A nanobody against UPF0235 protein FRD01_16450, one set of mutations at a time

The target is UPF0235 protein FRD01_16450 from Microvenator marinus, and the binder is a nanobody.

Target sequence: MSVFEAKDGGTLIRVYAAPRASKEAVIGEFDGMLKVAVKAPPVDGAANKAFEKFLGKKLGSPVTLVSGASGRRKVFWVEMDPEDVAARLA

Starting nanobody: EVQLVESGGGVVQPGGSLRLSCAASGSISSNYSMAWYRQAPGKQRELVALIGSRGRRLSADSVKGRFTISRVNAKDTVYLQMNSLRPEDTALYYCYMSQSPGGDYEDYWGQGTLVTVSS

Computed backbone of the complex, before any changes:
């Protein structure tokens, strides 16, 4: 599975979650996923919101968690073409 | 601020249909998403369907082909058409909106509308 997958006119973003980090950043690719760090603790609601906020700010468009609410392997969706998503998260 | 008001919940038999409405009011940006979530007793809240401001939409696999999210033109109202309802669709259904005016993330939840599917 690719890190970015076209879906329903937007893009699925496969994320490996790194909560409780000192900085919020896209770290790189890990196991076919984009490793993303946020400061929020690994309490599911807080961390999930932080990932949506961080990715939404980087992309300039609302990002929504679509699977993996309680795990480290998360999938988000954004109403953007995959090539635009890849460019902004590079 | 944005306020979300849901309506349309009720009791239906398996195989029946319902149409939920969510009216949004307040300071709505041109770049937003709206969604329906649901929460059954003892379960986590889960995404049902979402629609972006450009009209692209996504549905959860569990409801694909049965539920359709839509928006009427430039109105700030979204609908969830629920067909072929099953007992496992019984849940409190919440309207949700997210937007990033000026780069600041905001999200809003409605109070929920109850859908009960029972024979």
């Amino acid at each position: 599975m690719s890190v970015f997958e076209a879906k329903d006119g937007g893009t699925l973003i496969r994320v490996y979650a790194a909560p409780r980090a000192s900085k919020e950043a896209v770290i790189g690719e890990f196991d076919g996923m984009l490793k993303v760090a946020v400061k929020a603790p690994p309490v599911d609601g807080a961390a999930n919101k932080a990932f949506e906020k961080f990715l939404g700010k980087k992309l300039g468009s609302p990002v929504t968690l679509v699977s993996g609410a309680s795990g480290r392997r998360k999938v988000f969706w954004v109403e953007m073409d995959p090539e635009d998503v890849a460019a902004r998260l590079a | 601020e944005v306020q979300l008001v849901e309506s349309g919940g009720g009791v239906v038999q398996p195989g029946g249909s319902l149409r939920l409405s969510c009216a949004a009011s307040g300071s709505i940006s041109s770049n937003y998403s709206m969604a329906w979530y649901r929460q059954a007793p003892g379960k986590q809240r889960e995404l049902v369907a979402l629609i972006g401001s450009r009209g692209r939409r996504l549905s959860a696999d569990s409801v694909k082909g049965r539920f359709t999210i839509s928006r009427v033109n430039a109105k700030d109202t979204v609908y969830l058409q629920m067909n072929s309802l099953r007992p496992e669709d019984t849940a409190l259904y919440y309207c949700y909106m997210s937007q990033s005016p000026g780069g600041d993330y905001e999200d809003y939840w409605g109070q929920g509308t109850l859908v009960t599917v029972s024979s």

Every structure here, and every change in binding, is a computational model's prediction; nothing was measured. Residues are numbered sequentially along each chain as shown, not by an antibody scheme.

R57T + Y105R on the binder: predicted binding flat vs. the parent, which at this point was the starting nanobody. Residue 57 is in CDR2 and made only slight contact with the target's D8, before and after. Y105, in CDR3, had lain against the target's K49 and K53 and hydrogen-bonded to E52. R105 gave up K49, kept K53, formed a salt bridge with E52 and reached the backbone of V63. Arginine's positive charge suits E52, so this was perhaps an even trade for the tyrosine contacts. The parent stayed as it was.

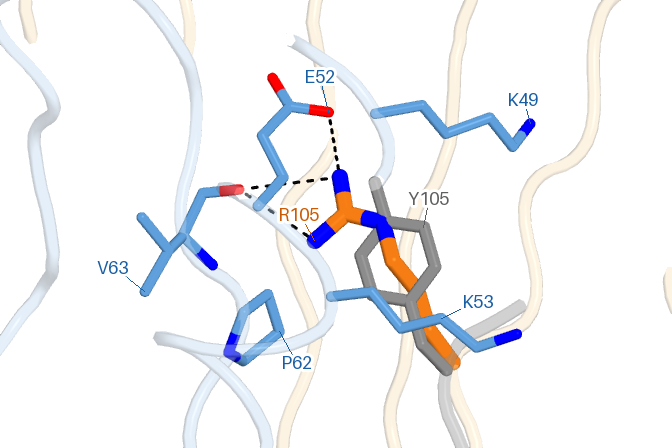
Close-up of Y105R with the target's K49, E52, K53, P62 and V63; the old side chain is gray, the new one orange and the target's residues blue. Dashes in these pictures mark polar contacts in a single prediction; the text goes by what most predictions agree on, which may be fewer bonds.

Predicted binding strength for the S53R variant seemed lower than for the parent. S53 is in CDR2, where its backbone hydrogen-bonds to the target's E79. That bond survived in the model, since it doesn't depend on the side chain. What disappeared was a neighboring contact, the hydrogen bond from the side chain of binder R54 to the backbone of E79. An arginine near an acidic residue looks sensible on charge alone, but its bulk may have disturbed R54. The mutation was dropped.

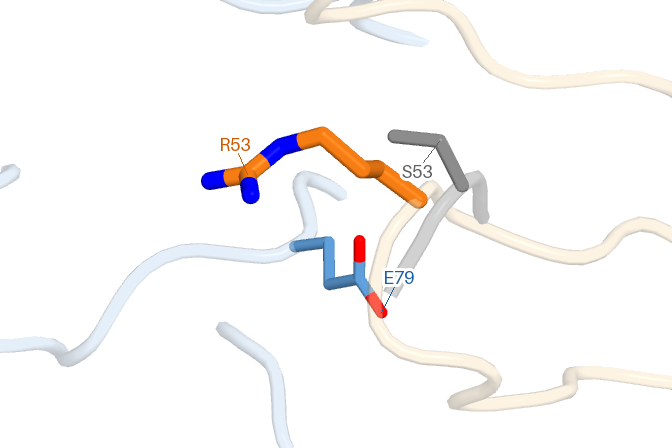
Close-up of S53R with the target's E79.

When L50S was introduced, the modelled complex with the target was about as tight as the parent. L50, in CDR2, had packed against the target's T64 and W77. S50 lost the tryptophan but kept T64, now with a hydrogen bond as well. Elsewhere, binder S33 picked up a hydrogen bond to T64, Y37 one to the backbone of L65, and Q44 one to S70. Those polar contacts may have made up for the lost greasy one. The parent kept its leucine.

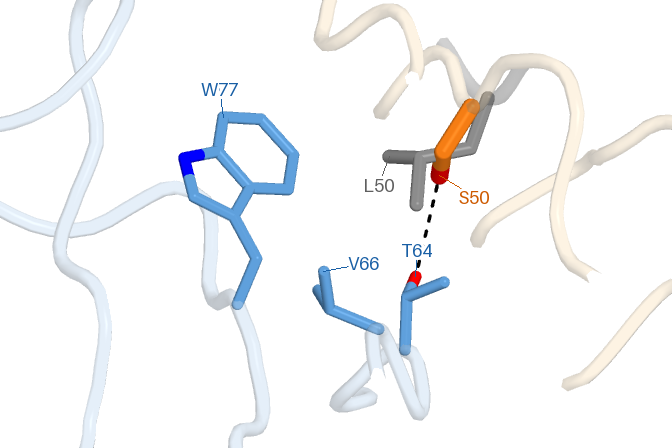
Close-up of L50S with the target's T64, V66 and W77.

Let's talk about G103L. It wasn't predicted to change binding to the target noticeably. Residue 103 is in CDR3, and as glycine it only grazed the target's K57. The leucine did no more than that. A larger hydrophobic side chain can't contribute much if it finds nothing to pack against, which is probably the whole story here. The parent carried on with G103.

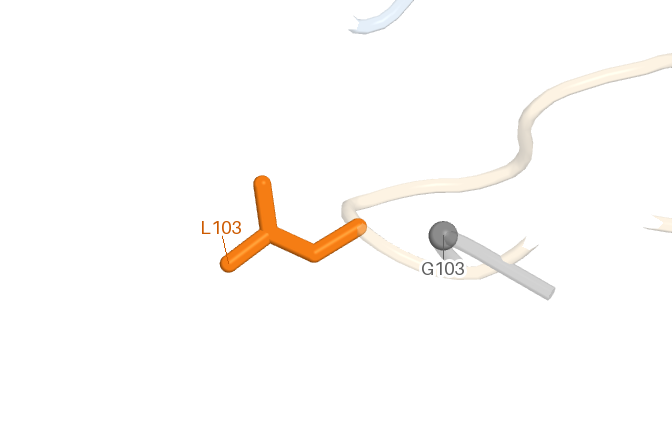
Close-up of G103L; no target residue is close enough to be drawn.

My guess, going by the model, is that L58V + Y105S weakened binding. L58 in CDR2 had packed on the target's W77, while Y105 in CDR3 covered K49 and K53 and hydrogen-bonded to E52. The model gave no trustworthy placement for this variant, so there are no new contacts to compare. Both replacements are smaller, so lost contact area is a reasonable suspicion, but the two effects can't be separated. Neither mutation was kept.

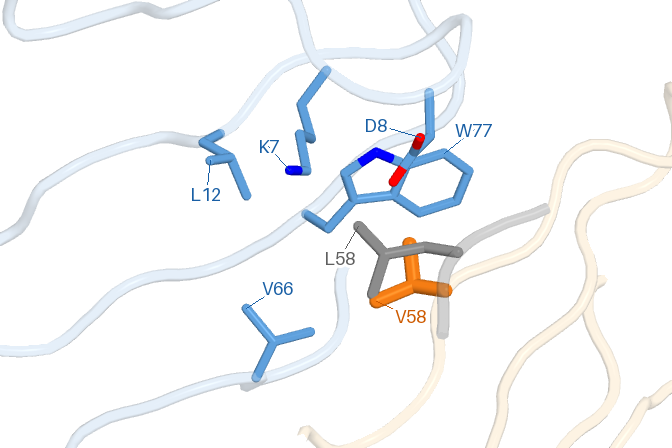
Close-up of L58V with the target's K7, D8, L12, V66 and W77.

For the S53G + R56Y variant, the interface with the target was predicted to bind far worse. Both positions are in CDR2. S53 offered its backbone to E79 of the target. R56 did much more: it packed on G9, W77 and E79, its side chain hydrogen-bonded to the backbone of G9, and its own backbone bonded to E79. Again the model couldn't place the variant reliably, so the contacts don't show how the loss came about. Tyrosine does lack arginine's positive charge, which may matter beside E79. The parent was still the starting nanobody.

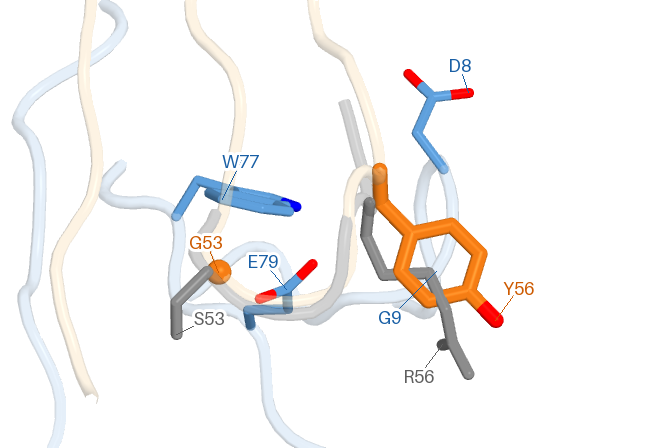
Close-up of S53G and R56Y with the target's D8, G9, W77 and E79.

S98D on the binder: predicted binding up vs. the parent. This was a single mutation in CDR3, so the credit is its own. S98 had only brushed the target's P62, whereas D98 packed against it. The somewhat larger side chain may have filled that spot better, though one modest contact is a thin explanation. D98 was carried forward, and this variant became the new parent.

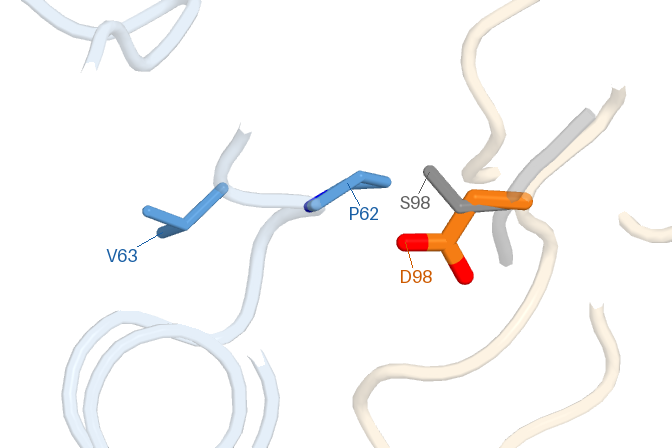
Close-up of S98D with the target's P62 and V63.

Predicted binding strength for the S33I + R56G + S100M variant seemed much higher than for the parent. In CDR1, S33 had touched P62; I33 packed on both P62 and W77 of the target. In CDR3, S100 had no lasting contact, while M100 packed on G56, K57, S61 and P62. In CDR2, G56 gave up all of the arginine's side-chain contacts, including a salt bridge with the target's D81, and kept only the backbone bond to E79. Meanwhile the backbone of binder R57 paired with that of D8, and N31 hydrogen-bonded to S61. The added hydrophobic packing is a likely contributor, but three mutations arrived together and none can claim the gain. All three were carried forward.

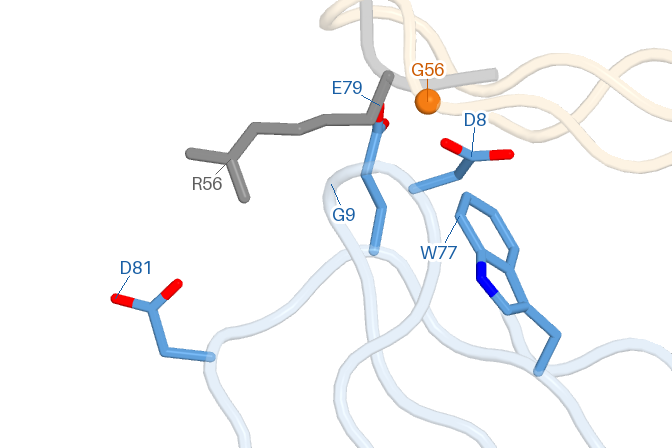
Close-up of R56G with the target's D8, G9, W77, E79 and D81.

When Y32N + S53K + Q99F was introduced, the modelled complex with the target was weaker. N32 in CDR1 still skimmed P62 but lost its light touch on E79. K53 in CDR2 kept its backbone bond to E79, and F99 in CDR3 touched P62 no more than the glutamine had. Binder Y96 also lost a hydrogen bond to the target's K49, and binder D107 now sat near E52, where two negative charges would repel. That may be part of the cost, but the three mutations can't be untangled. The parent was unchanged.

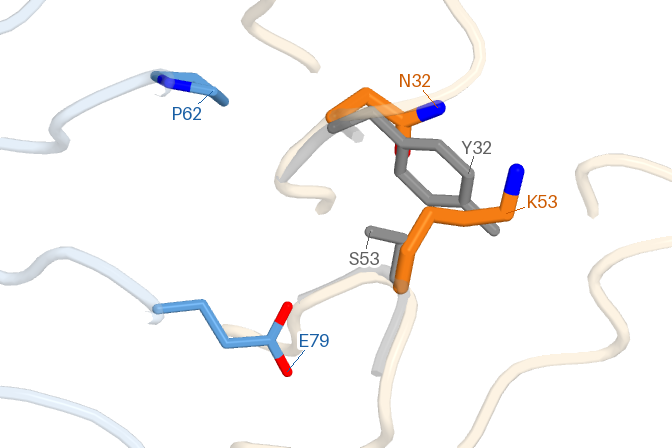
Close-up of Y32N and S53K with the target's P62 and E79.

Let's talk about I33V + G56R + Y105R. The model expected it to hurt binding to the target. V33, being shorter, kept P62 but lost W77. R56 regained broad packing on D8, G9, W77 and E79, and R105 formed a salt bridge with E52. So the variant had plenty of new contacts, yet the backbone pairing between binder R57 and the target's D8 was gone, as was Y96's bond to K49. Perhaps the new side-chain contacts didn't repay those losses. The parent kept I33, G56 and Y105.

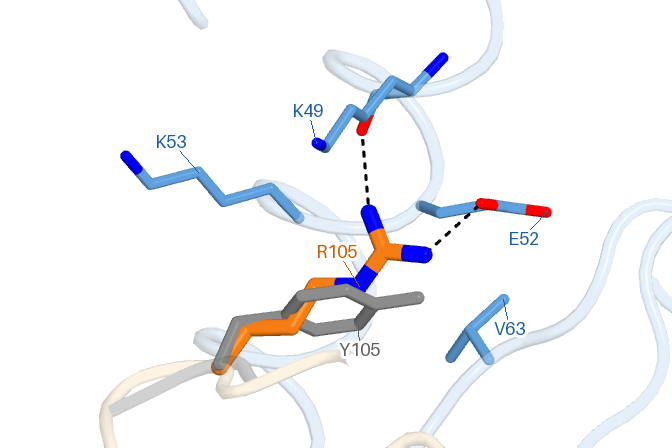
Close-up of Y105R with the target's K49, E52, K53 and V63.

My guess is that G56K weakened binding, as the model predicted. It was tested alone, which makes it useful. K56 packed on the target's G9, W77 and E79 and kept the backbone bond to E79. Against that, N31 lost its hydrogen bond to S61, R54 lost its salt bridge with E79, and the R57 backbone pairing with D8 disappeared. A bulky side chain here may have cost more at its neighbors than it earned itself. G56 stayed.

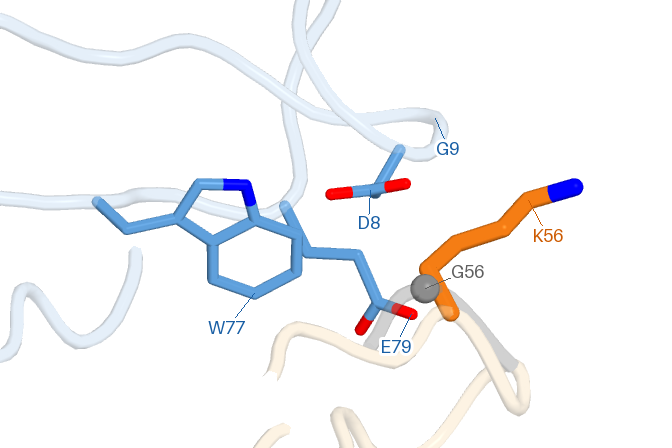
Close-up of G56K with the target's D8, G9, W77 and E79.

For the D98T + Y105E variant, the interface with the target was predicted to bind better. Both positions are in CDR3. D98 had hydrogen-bonded to T64 but sat near E52, acid against acid; T98 only grazed P62 and T64. E105 gave up the tyrosine's contacts with K49, K53 and E52, packed on P62 and hydrogen-bonded to the backbone of V63. It also came near E52, so like charge wasn't eliminated, just moved. Elsewhere, M100 added G60 and binder D104 formed a salt bridge with the target's K57. That new pairing of opposite charges may have helped, but the two mutations can't be credited separately. Both were carried forward into a new parent.

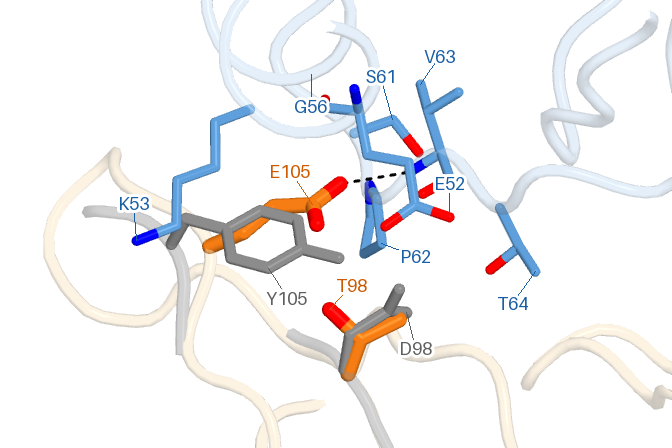
Close-up of D98T and Y105E with the target's E52, K53, G56, S61, P62, V63 and T64.

N31S + M100N + E105W on the binder: predicted binding down vs. the parent. S31 lost the hydrogen bond to S61. N100 lost every lasting contact, where M100 had packed on G56, G60, S61 and P62. W105 packed on K53, G56 and P62 but dropped the bond to V63's backbone, and D104 lost its salt bridge with K57. Replacing a greasy methionine with a polar asparagine fits the lost packing, though the drop belongs to the set of three. None was kept.

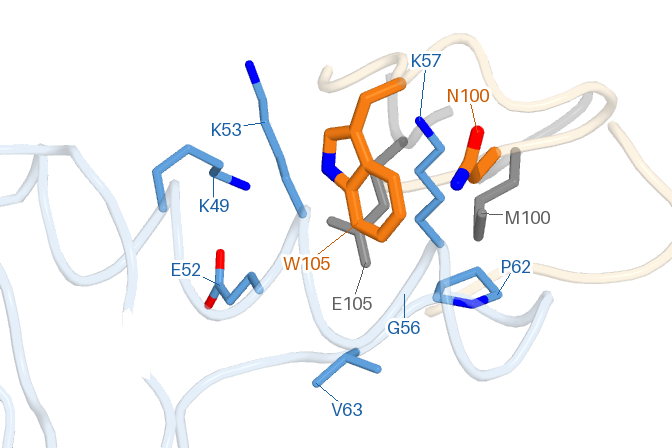
Close-up of M100N and E105W with the target's K49, E52, K53, G56, K57, P62 and V63.

Predicted binding strength for the L58W + D107L variant seemed level with the parent. W58 in CDR2 kept V66 but lost W77, so the bigger aromatic side chain gained no extra contact. L107 in CDR3 still packed on the target's K49 but could no longer form the salt bridge that D107 had. E105 lost its bond to V63's backbone too, while T98 packed more fully on P62. The contacts alone would suggest a loss, and they don't explain why the prediction stayed flat. The parent stayed put.

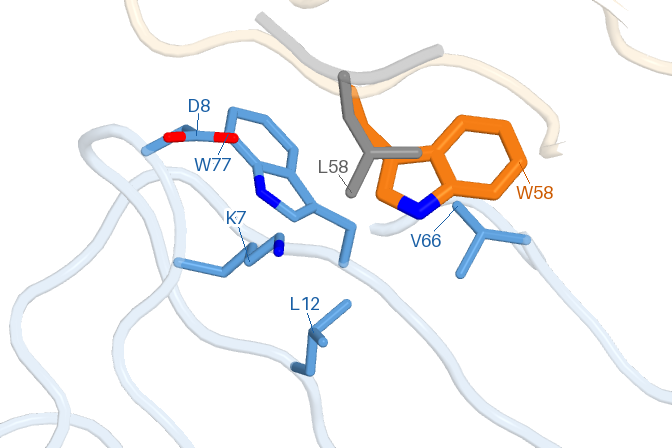
Close-up of L58W with the target's K7, D8, L12, V66 and W77.

When G56T + Y96W + E105I was introduced, the modelled complex with the target was weaker. T56 packed on D8, G9, W77 and E79 and added a hydrogen bond to E79. W96 in CDR3 packed on T64, and I105 on E52 and K53. But I105 is nonpolar and couldn't keep the bond to V63's backbone, and the R57 backbone pairing with D8 was lost again. L50 also came away from T64. Those losses may outweigh the gains, with no way to say which mutation did most harm. The parent was kept.

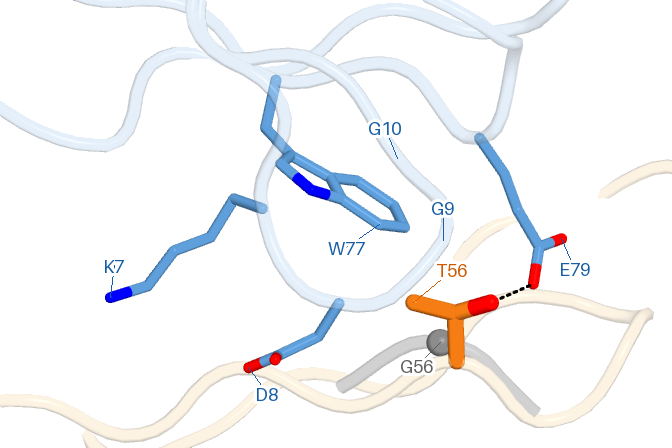
Close-up of G56T with the target's K7, D8, G9, G10, W77 and E79.

Let's talk about D104E. It wasn't predicted to change binding to the target much. The CDR3 aspartate had a salt bridge with the target's K57, and glutamate, one carbon longer with the same charge, kept it. L58 lost its packing on V66 and M100 lost G60, with little apparent effect. Preserving the charge is the likeliest reason the swap was tolerated. D104 remained in the parent.

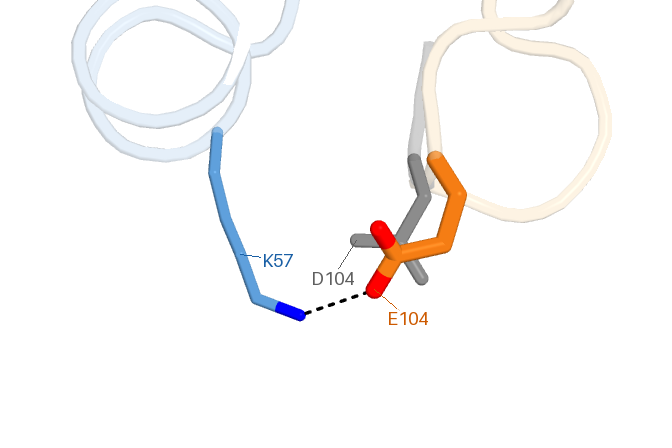
Close-up of D104E with the target's K57.

My guess is that G52P + R54Y + E105Q weakened binding severely, in line with the prediction. P52 in CDR2 packed on W77 and E79, and Q105 kept both P62 and the bond to V63's backbone. R54 was another matter: it had held E79 through packing, a salt bridge and hydrogen bonds, and Y54 barely brushed it. S53's backbone bond to E79 went as well. Tyrosine can't replace arginine's positive charge beside an acid, which probably counted, although the proline and glutamine came along too. All three were dropped.

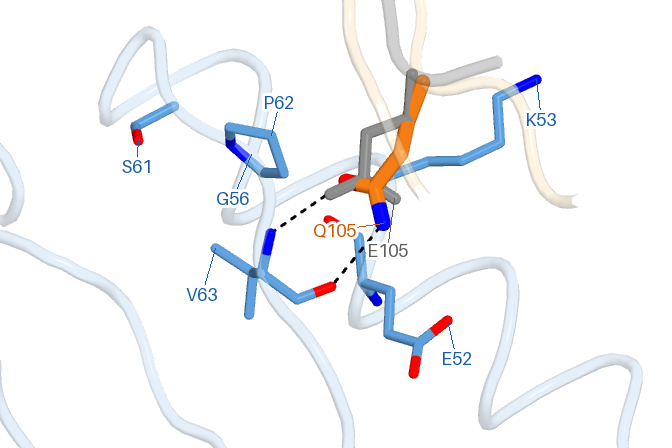
Close-up of E105Q with the target's E52, K53, G56, S61, P62 and V63.

For the L50G + E105R variant, the interface with the target was predicted to bind about as well as the parent's. G50 had no side chain left to pack on T64 and W77. R105 turned the like-charge approach to E52 into a salt bridge and kept the bond to V63's backbone. I33 gained T64, while L47 lost V66 and M100 lost G60. The better charge match may have offset the lost packing. The parent wasn't replaced.

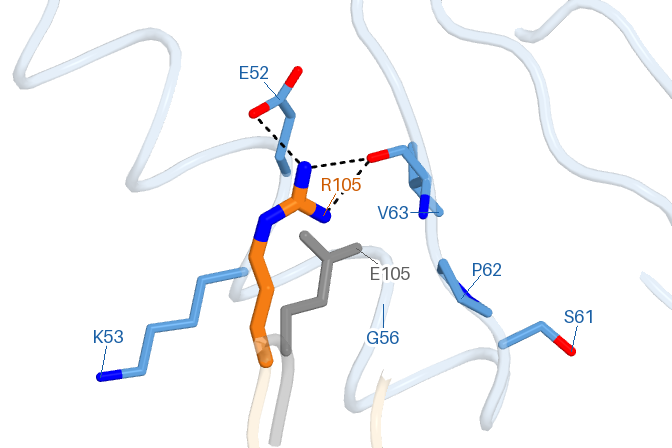
Close-up of E105R with the target's E52, K53, G56, S61, P62 and V63.

The best design overall was therefore the D98T + Y105E variant, predicted to bind far better than the starting nanobody. It differs from the start by S33I, R56G, S98T, S100M and Y105E.

Final nanobody: EVQLVESGGGVVQPGGSLRLSCAASGSISSNYIMAWYRQAPGKQRELVALIGSRGGRLSADSVKGRFTISRVNAKDTVYLQMNSLRPEDTALYYCYMTQMPGGDEEDYWGQGTLVTVSS

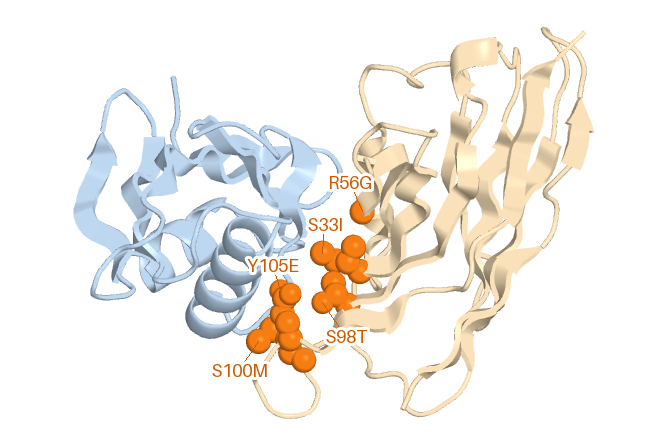
The whole final complex, with the target pale blue, the binder pale orange and the side chains that differ from the start shown as orange spheres.

So what does this target want from a binder? The predictions favor a CDR2 that holds E79 with a small residue at 53 and an arginine at 54. S53R was predicted to be worse on its own, and the lysine and glycine variants did no better, though in company. Position 56 favors glycine in the improved design: lysine alone was worse, and arginine and threonine were worse in combinations, even with more contacts of their own.

Around P62 and W77, the predictions favor hydrophobic side chains, isoleucine at 33 and methionine at 100, though both were only tested alongside other mutations. Leucine at 58 looks sound, but 50 seems forgiving, since serine alone and glycine in a pair came out flat.

In CDR3, an acid at 104 suits the target's K57, and either aspartate or glutamate will do. At 105, glutamate was in the best design, and arginine, which can pair with E52, came out level in two of its three combinations. Tryptophan and isoleucine there appeared only in weaker variants. Position 98 improved first with aspartate alone, then with threonine in a pair, so its ideal side chain is unsettled.

The things to avoid, on these predictions, are bulk at 53 and 56, loss of the positive charge at 54, and a polar residue at 100. A new contact isn't automatically a gain; check what its neighbors lost.